The target was Fas apoptotic inhibitory molecule 1 from Oikopleura dioica.

Target sequence: MSEIKWVVPMSSGNHVIEFSHGTTTGSRLIKVDGKEVVRQDWMFRLVGEETFTVGPKKVPARLKIEAVGGVTYSYKLYLKEKLLEKYVREAAKNMLIWKVILPSGFKQRIAIEKDTLDIWVGNEKIEAESGFTDNGSEQLFVLEGKQFQILVFTSGKRHEGIIHQLIYDGELCVPQDP

Starting minibinder sequence: MLKFKFRDPFLNAMLKKLLDKVAEIDDEEEVEDAVNKFLKFKKEYDPDAGNDEEVLEAVRERRSQ

Modelled complex:
């Protein structure tokens, strides 16, 4: 029995993929965020591929099982047909993440996707009130009775460099490092 | 759906947010204000983007639905 775990950072949060492989029975069990998405209790073929989805955006995933030197196996995870490590590097360039303390004391993850301007609060994409400013856009939303503002604007009013800021309770929030 | 795209994906994201916003607004003056702010930003951000008439047409189409 071989077991492997991957953690995939997405706009919707960190998603956990667990794989159990019966190296004699050919069994395959894939869990995404604790839920079984693929179950094969017995298979003649000890190698092959399984497909499934990950996260609320149902990102297509493919797990490839290959033999390496007899009874040893290689397990590779692809997301949108990119090897996991490449997918994660590219996704990180398109996300900006903040963690803020809400009035309740809860540490809330807030993310923006740079290419869509979509905002994620925890694992949910939210509907924000959008507006336009002279040098960009703003999106307004409310959490626990407090107004949050994401500003997106250009430095110097040119298409060079796009700045994303989260303002909460009058304060500029510092983004989390990638 | 849209009959055009800007070269810069940021402008496409901004346009999508504009269209979603104007679909929710009843007040024609508020719609005009949002559209004018978008067009002003577009002109300053990328003067070569153009497509002002296509933006106006997309706004009218979105509001008719």
């Amino acid at each position: 029995m071989s077991e492997i775990k991957w953690v995939v950072p997405m706009s919707s949060g960190n998603h956990v993929i667990e794989f159990s492989h019966g190296t004699t029975t050919g069994s395959r069990l894939i869990k995404v965020d604790g839920k079984e998405v693929v179950r094969q209790d017995w298979m003649f073929r000890l190698v092959g591929e399984e497909t499934f989805t990950v996260g609320p955006k149902k990102v297509p995933a493919r797990l490839k099982i290959e033999a390496v030197g007899g009874v040893t196996y290689s397990y590779k995870l692809y997301l949108k047909e990119k090897l996991l490590e490449k997918y994660v590097r590219e996704a990180a360039k398109n996300m900006l993440i903040w963690k803020v303390i809400l009035p309740s004391g809860f540490k809330q993850r807030i993310a923006i996707e740079k290419d869509t301007l979509d905002i994620w609060v925890g694992n949910e994409k939210i509907e924000a009130e959008s507006g336009f400013t002279d040098n960009g856009s703003e999106q307004l939303f409310v959490l626990e009775g407090k107004q949050f503002q994401i500003l997106v604007f250009t430095s110097g009013k040119r298409h060079e460099g796009i700045i994303h800021q989260l303002i909460y309770d009058g304060e500029l929030c510092v983004p989390q490092d990638p | 759906m849209l009959k055009f795209k800007f070269r810069d994906p940021f402008l496409n994201a901004m346009l999508k947010k504009l269209l979603d916003k104007v679909a929710e607004i009843d007040d024609e003056e508020e719609v005009e204000d949002a559209v004018n702010k978008f067009l002003k930003f577009k002109k300053e951000y990328d003067p070569d983007a153009g497509n002002d008439e296509e933006v106006l047409e997309a706004v009218r189409e979105r509001r008719s639905q």

All structures and substitution effects were obtained by computation, and none was measured experimentally.

In round 1, the binder substitution E29G left predicted binding essentially unchanged. Neither glutamate nor glycine at this helix 2 position made a persistent contact with the target, and the starting design remained the reference.

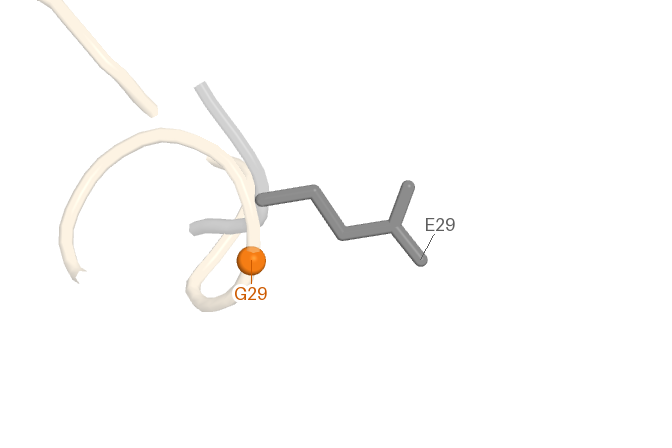
Binder substitution E29G, with the old side chain in gray and the new in orange; target residues, otherwise blue, are too distant to be drawn. In every panel, a dashed line is a polar contact in that particular model; a bond that most other predictions lack is treated as absent in the text.

Round 2 tested A13I in helix 1, which gave a comparable predicted binder and was not retained. Alanine lay against target T116 and L117, whereas isoleucine touched target D115 and L117, and binder M14 lost its contact with L117. The larger side chain appeared to redistribute the packing without a net benefit.

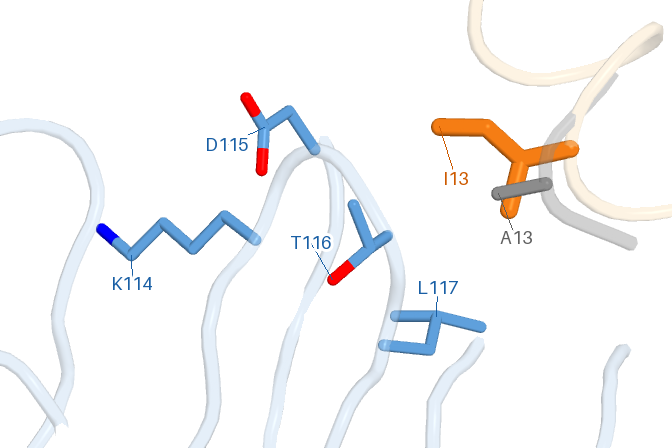
Binder substitution A13I with target K114, D115, T116 and L117.

K40E, in round 3, also made little difference to predicted binding and was set aside. The helix 2 lysine had only grazed target D134, and glutamate had no lasting partner, which may explain why the charge reversal was tolerated. Contacts of binder M14 with target L117 and binder K37 with target F132 were also lost.

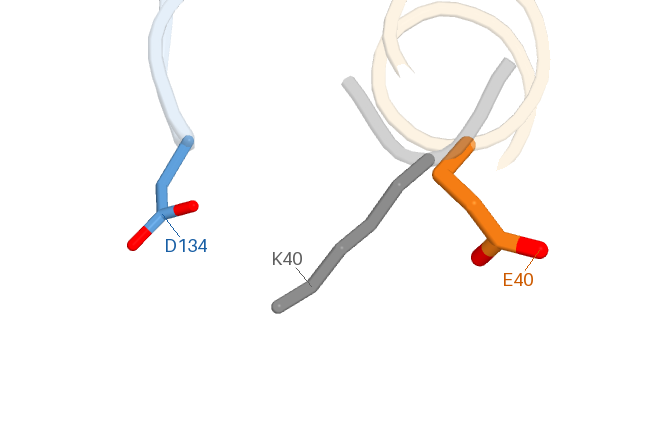
Binder substitution K40E with target D134.

Round 4 combined F6Y and I25L, which were predicted to strengthen binding greatly and were carried forward as the new reference. Both positions lay in loops and had no stable target contact before or after. Elsewhere, binder K17 gained a hydrogen bond to target Q139 and lost its salt bridge with target D118, while binder M14 and K21 ceased to pack against target G136 and S130, respectively. An indirect adjustment of the binder's fold or seating was possible, but the contacts did not explain so large a gain, and neither substitution could be credited alone.

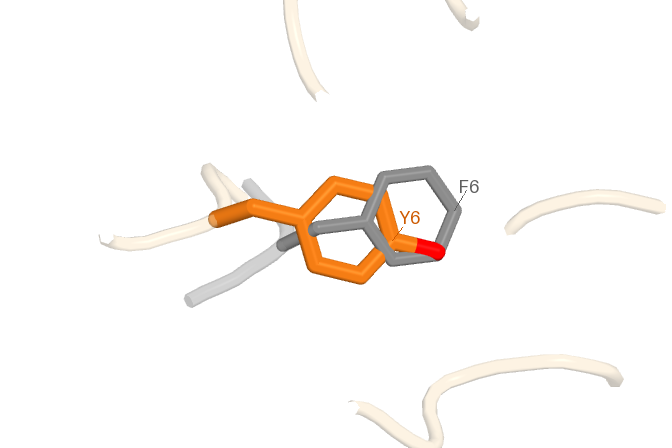
Binder substitution F6Y, with no target residue near enough to be drawn.

In round 5, K16E and A23G together produced a poorer predicted binder and were discarded. Neither helix 1 position engaged the target in either design, but the hydrogen bond from binder K17 to target Q139 disappeared. Glycine may have destabilized the helix, or the reversed charge may have disturbed the neighboring K17; the two effects were not separated.

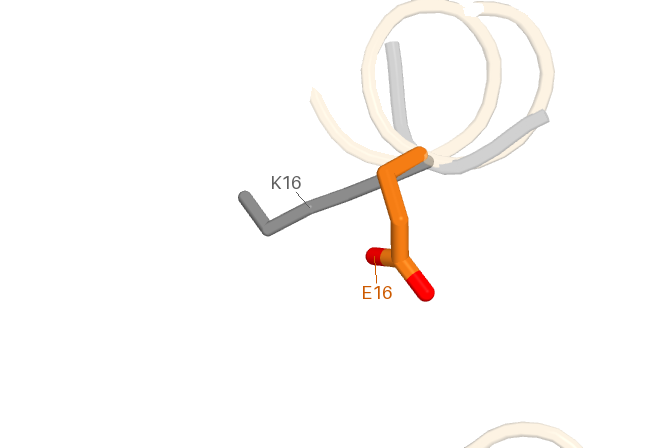
Binder substitution K16E, with no target residue in drawing range.

Round 6 introduced K37F in helix 2, and predicted binding weakened sharply, so the reference was kept. Lysine had rested against target F132 and T133. The phenylalanine variant could not be placed reliably on the target, leaving its contacts unknown. A rigid aromatic ring may have been too bulky for a space that accepted a flexible lysine.

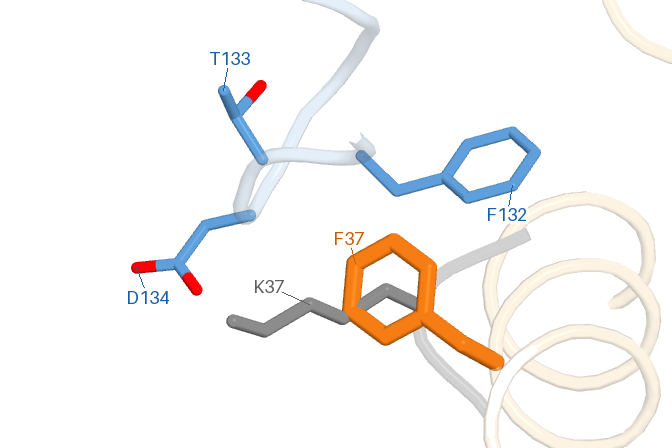
Binder substitution K37F with target F132, T133 and D134.

The helix 1 substitution P9Q, in round 7, was predicted to weaken binding and was not adopted. Proline had packed against target D115, which glutamine only brushed, and binder F10 and M14 both lost contact with target L117. New contacts did not compensate: binder M14 reached target G136, and binder K16 met target T116 and formed a salt bridge with target D118. The rigid proline probably helped to position the start of the helix and its hydrophobic side chains.

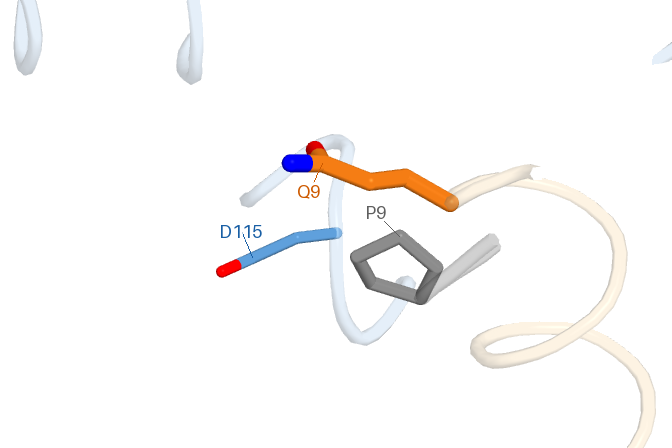
Binder substitution P9Q with target D115.

Round 8 tested K37R, which yielded a much poorer predicted binder and was rejected. Arginine kept the packing against target F132, lost that against T133, and added a hydrogen bond to the F132 backbone and a salt bridge with target D134. A close approach of like charges, binder E24 and target E129, also disappeared. These mostly favorable changes did not account for the result. Taken with K37F, it suggested that the site accommodated side chains larger than lysine poorly, even when they found polar partners.

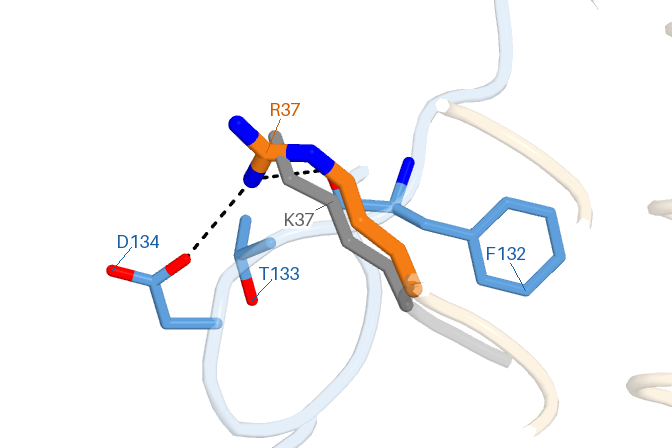
Binder substitution K37R with target F132, T133 and D134.

In round 9, K17H in helix 1 and F38V in helix 2 were together predicted to weaken binding substantially, and neither was kept. Lysine had packed against target L117 and Q139 and hydrogen-bonded to the latter; histidine touched L117 and F132 but no longer reached Q139. Valine preserved the contact of binder position 38 with target F132 using a much smaller side chain. Binder M14 and K21 gained packing against target G136 and F132, respectively. Loss of the lysine's reach, loss of aromatic bulk, or both could have been responsible.

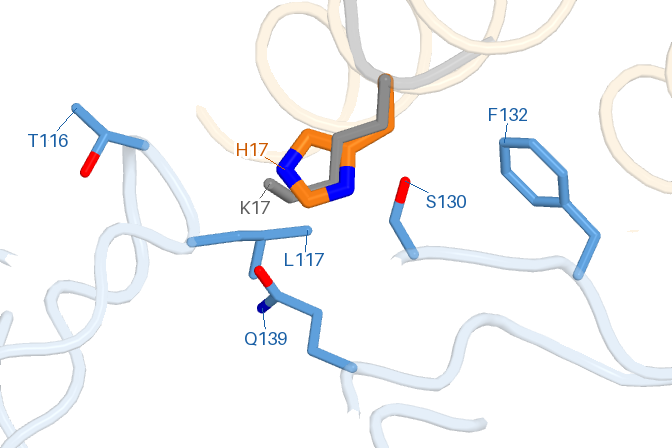
Binder substitution K17H with target T116, L117, S130, F132 and Q139.

With F10L in round 10, the design became a better predicted binder and replaced the reference. Phenylalanine at this helix 1 position had contacted target L117, V152 and I162, of which leucine retained L117 and I162. Binder M14 shifted from target L117 and S137 to G136, binder K40 gained a hydrogen bond to the backbone of target D134, and binder F41 lost contact with target N135. The hydrophobic patch evidently did not require an aromatic ring here, and a smaller side chain may have let the helices settle more favorably.

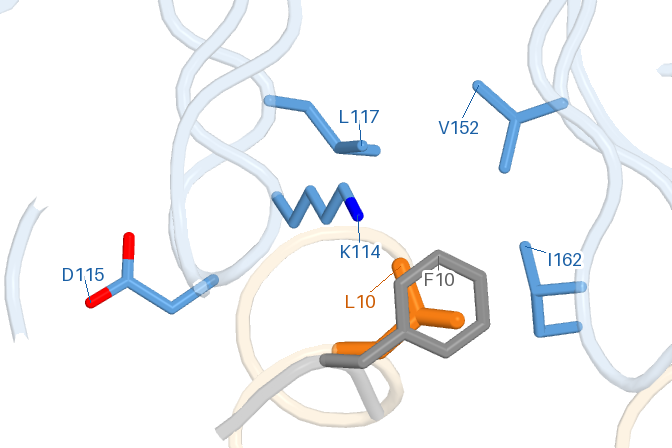
Binder substitution F10L with target K114, D115, L117, V152 and I162.

S64A, tested in round 11, had no appreciable effect on predicted binding, and the reference stood. This helix 3 position formed no regular contact with the target as either serine or alanine, so removing the hydroxyl group cost no interface interaction.

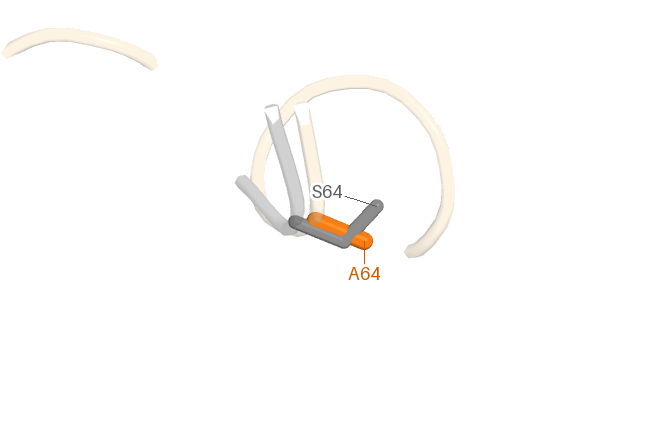
Binder substitution S64A, with no target residue close enough to appear.

Round 12 paired M1Q with D26P and gave a predicted binder on a par with the reference. Both loop positions lacked persistent target contacts before and after substitution, consistent with the neutral outcome. The pair was not carried forward.

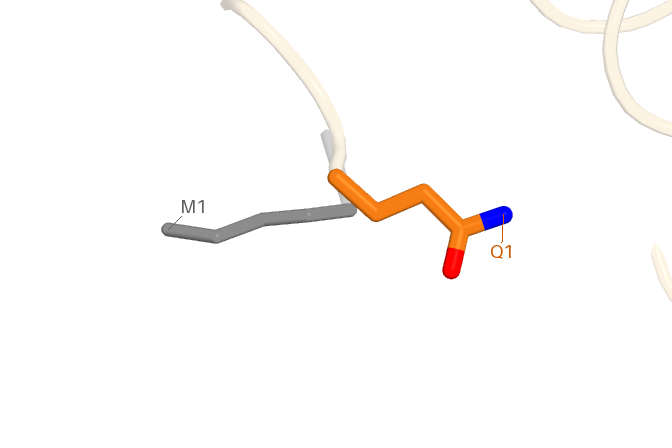
Binder substitution M1Q, with no target residue near enough to be shown.

In round 13, D20V neither strengthened nor weakened predicted binding noticeably and was dropped. Although position 20 belonged to helix 1, which supplied much of the interface, neither aspartate nor valine engaged the target, so the added hydrophobic surface found no partner there.

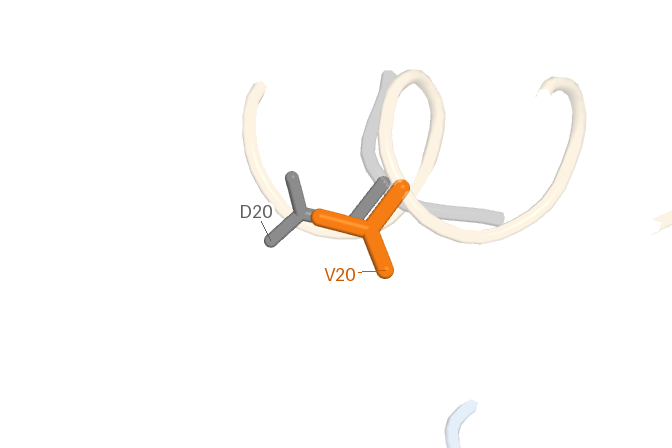
Binder substitution D20V, with no target residue within drawing distance.

Round 14 combined K3N with D26P, and predicted binding stayed about level, leaving the reference in place. Neither loop position held a target contact in either design. Binder M14 lost its packing against target G136 without an evident penalty.

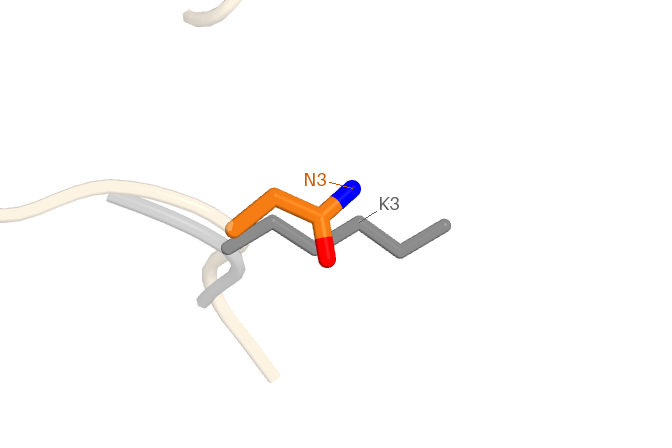
Binder substitution K3N, with the target too distant to be drawn.

The round 15 substitution, V31A in helix 2, resulted in a similar predicted binder and was not retained. Neither residue made sustained contact with the target, and shortening the side chain appeared to leave the interface undisturbed.

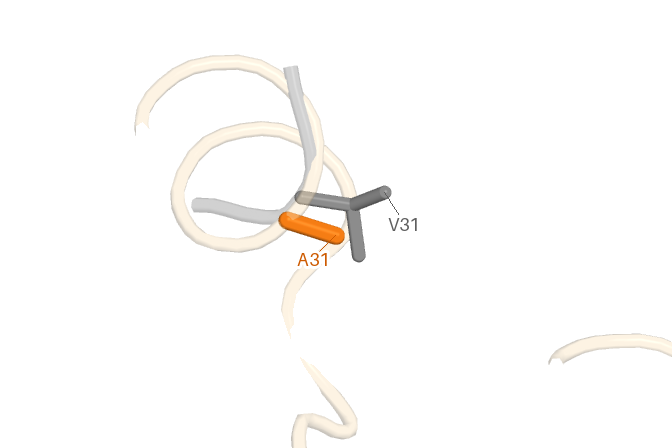
Binder substitution V31A, with no target residue close enough to be included.

In round 16, L10Q and K37V were jointly predicted to strengthen binding, and the variant became the reference. Glutamine kept the leucine's contact with target I162 and exchanged L117 for K114. Where lysine had touched target F132 and T133, valine lay against F132, D134, N135 and G136. Binder M14 regained target L117 and S137, and binder K17 gained a hydrogen bond to target S130. Binder M14 and F38 both lost contact with target F132, and binder K40 lost its hydrogen bond to target D134. A compact, branched residue may have fitted this target loop more closely, in keeping with the poor predictions for phenylalanine and arginine. Neither substitution was tested alone, however, so the gain belonged to the pair.

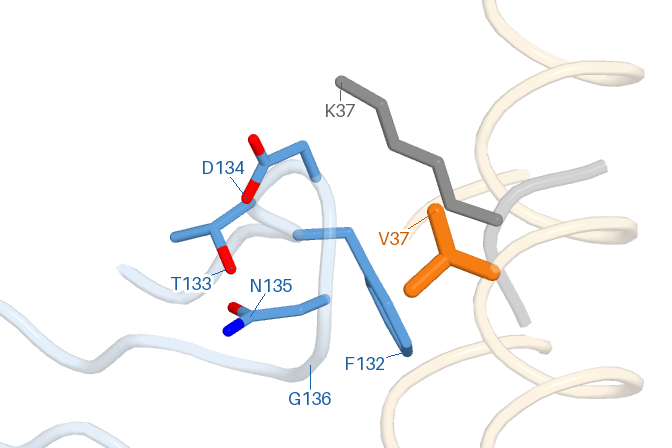
Binder substitution K37V with target F132, T133, D134, N135 and G136.

The round 16 design was the best overall and a far better predicted binder than the starting design, with a confidently modelled interface. It carried F6Y, F10Q (by way of leucine), I25L and K37V.

Final minibinder sequence: MLKFKYRDPQLNAMLKKLLDKVAELDDEEEVEDAVNVFLKFKKEYDPDAGNDEEVLEAVRERRSQ

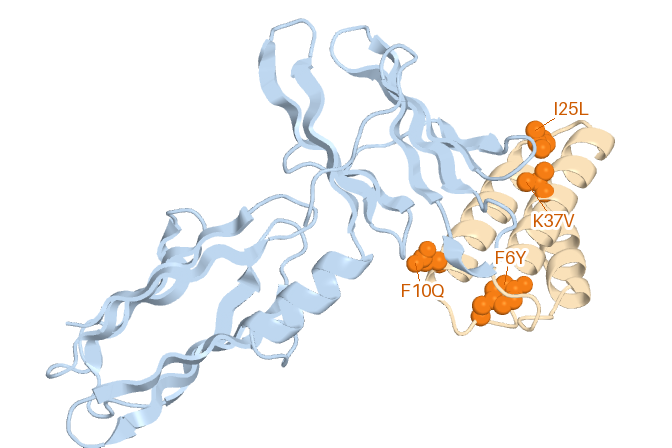
The final complex, with the target in pale blue, the binder in pale orange and side chains that differ from the start as orange spheres.

Overall, the predictions favored a binder that covered target L117, F132, V152 and I162 with two helices. On binder helix 1, they favored proline over glutamine at position 9, against target D115, and a non-aromatic residue at position 10, either leucine or, together with V37, glutamine. Alanine sufficed at position 13. Binder M14 supplied hydrophobic packing against target L117, G136, S137 and V152, and binder L18 against F132. Two long, flexible lysines combined packing with hydrogen bonds, binder K17 to target S130 and Q139 and binder K21 to the S130 backbone.

On helix 2, the favored design placed the small nonpolar A34 and V37 against target F132, with V37 also lining the adjoining loop. The aromatic binder residues F41 and Y45 both met target I162, and binder E44 hydrogen-bonded to target T154. Binder positions 14, 18, 21, 34, 41, 44 and 45 were never varied, so their roles rested on modelled contacts alone. The predictions also favored keeping the binder loop pair Y6 and L25, although most other substitutions away from the interface were neutral. They disfavored phenylalanine or arginine at position 37, K17H combined with F38V, and K16E combined with A23G, and an added salt bridge was no assurance of stronger predicted binding.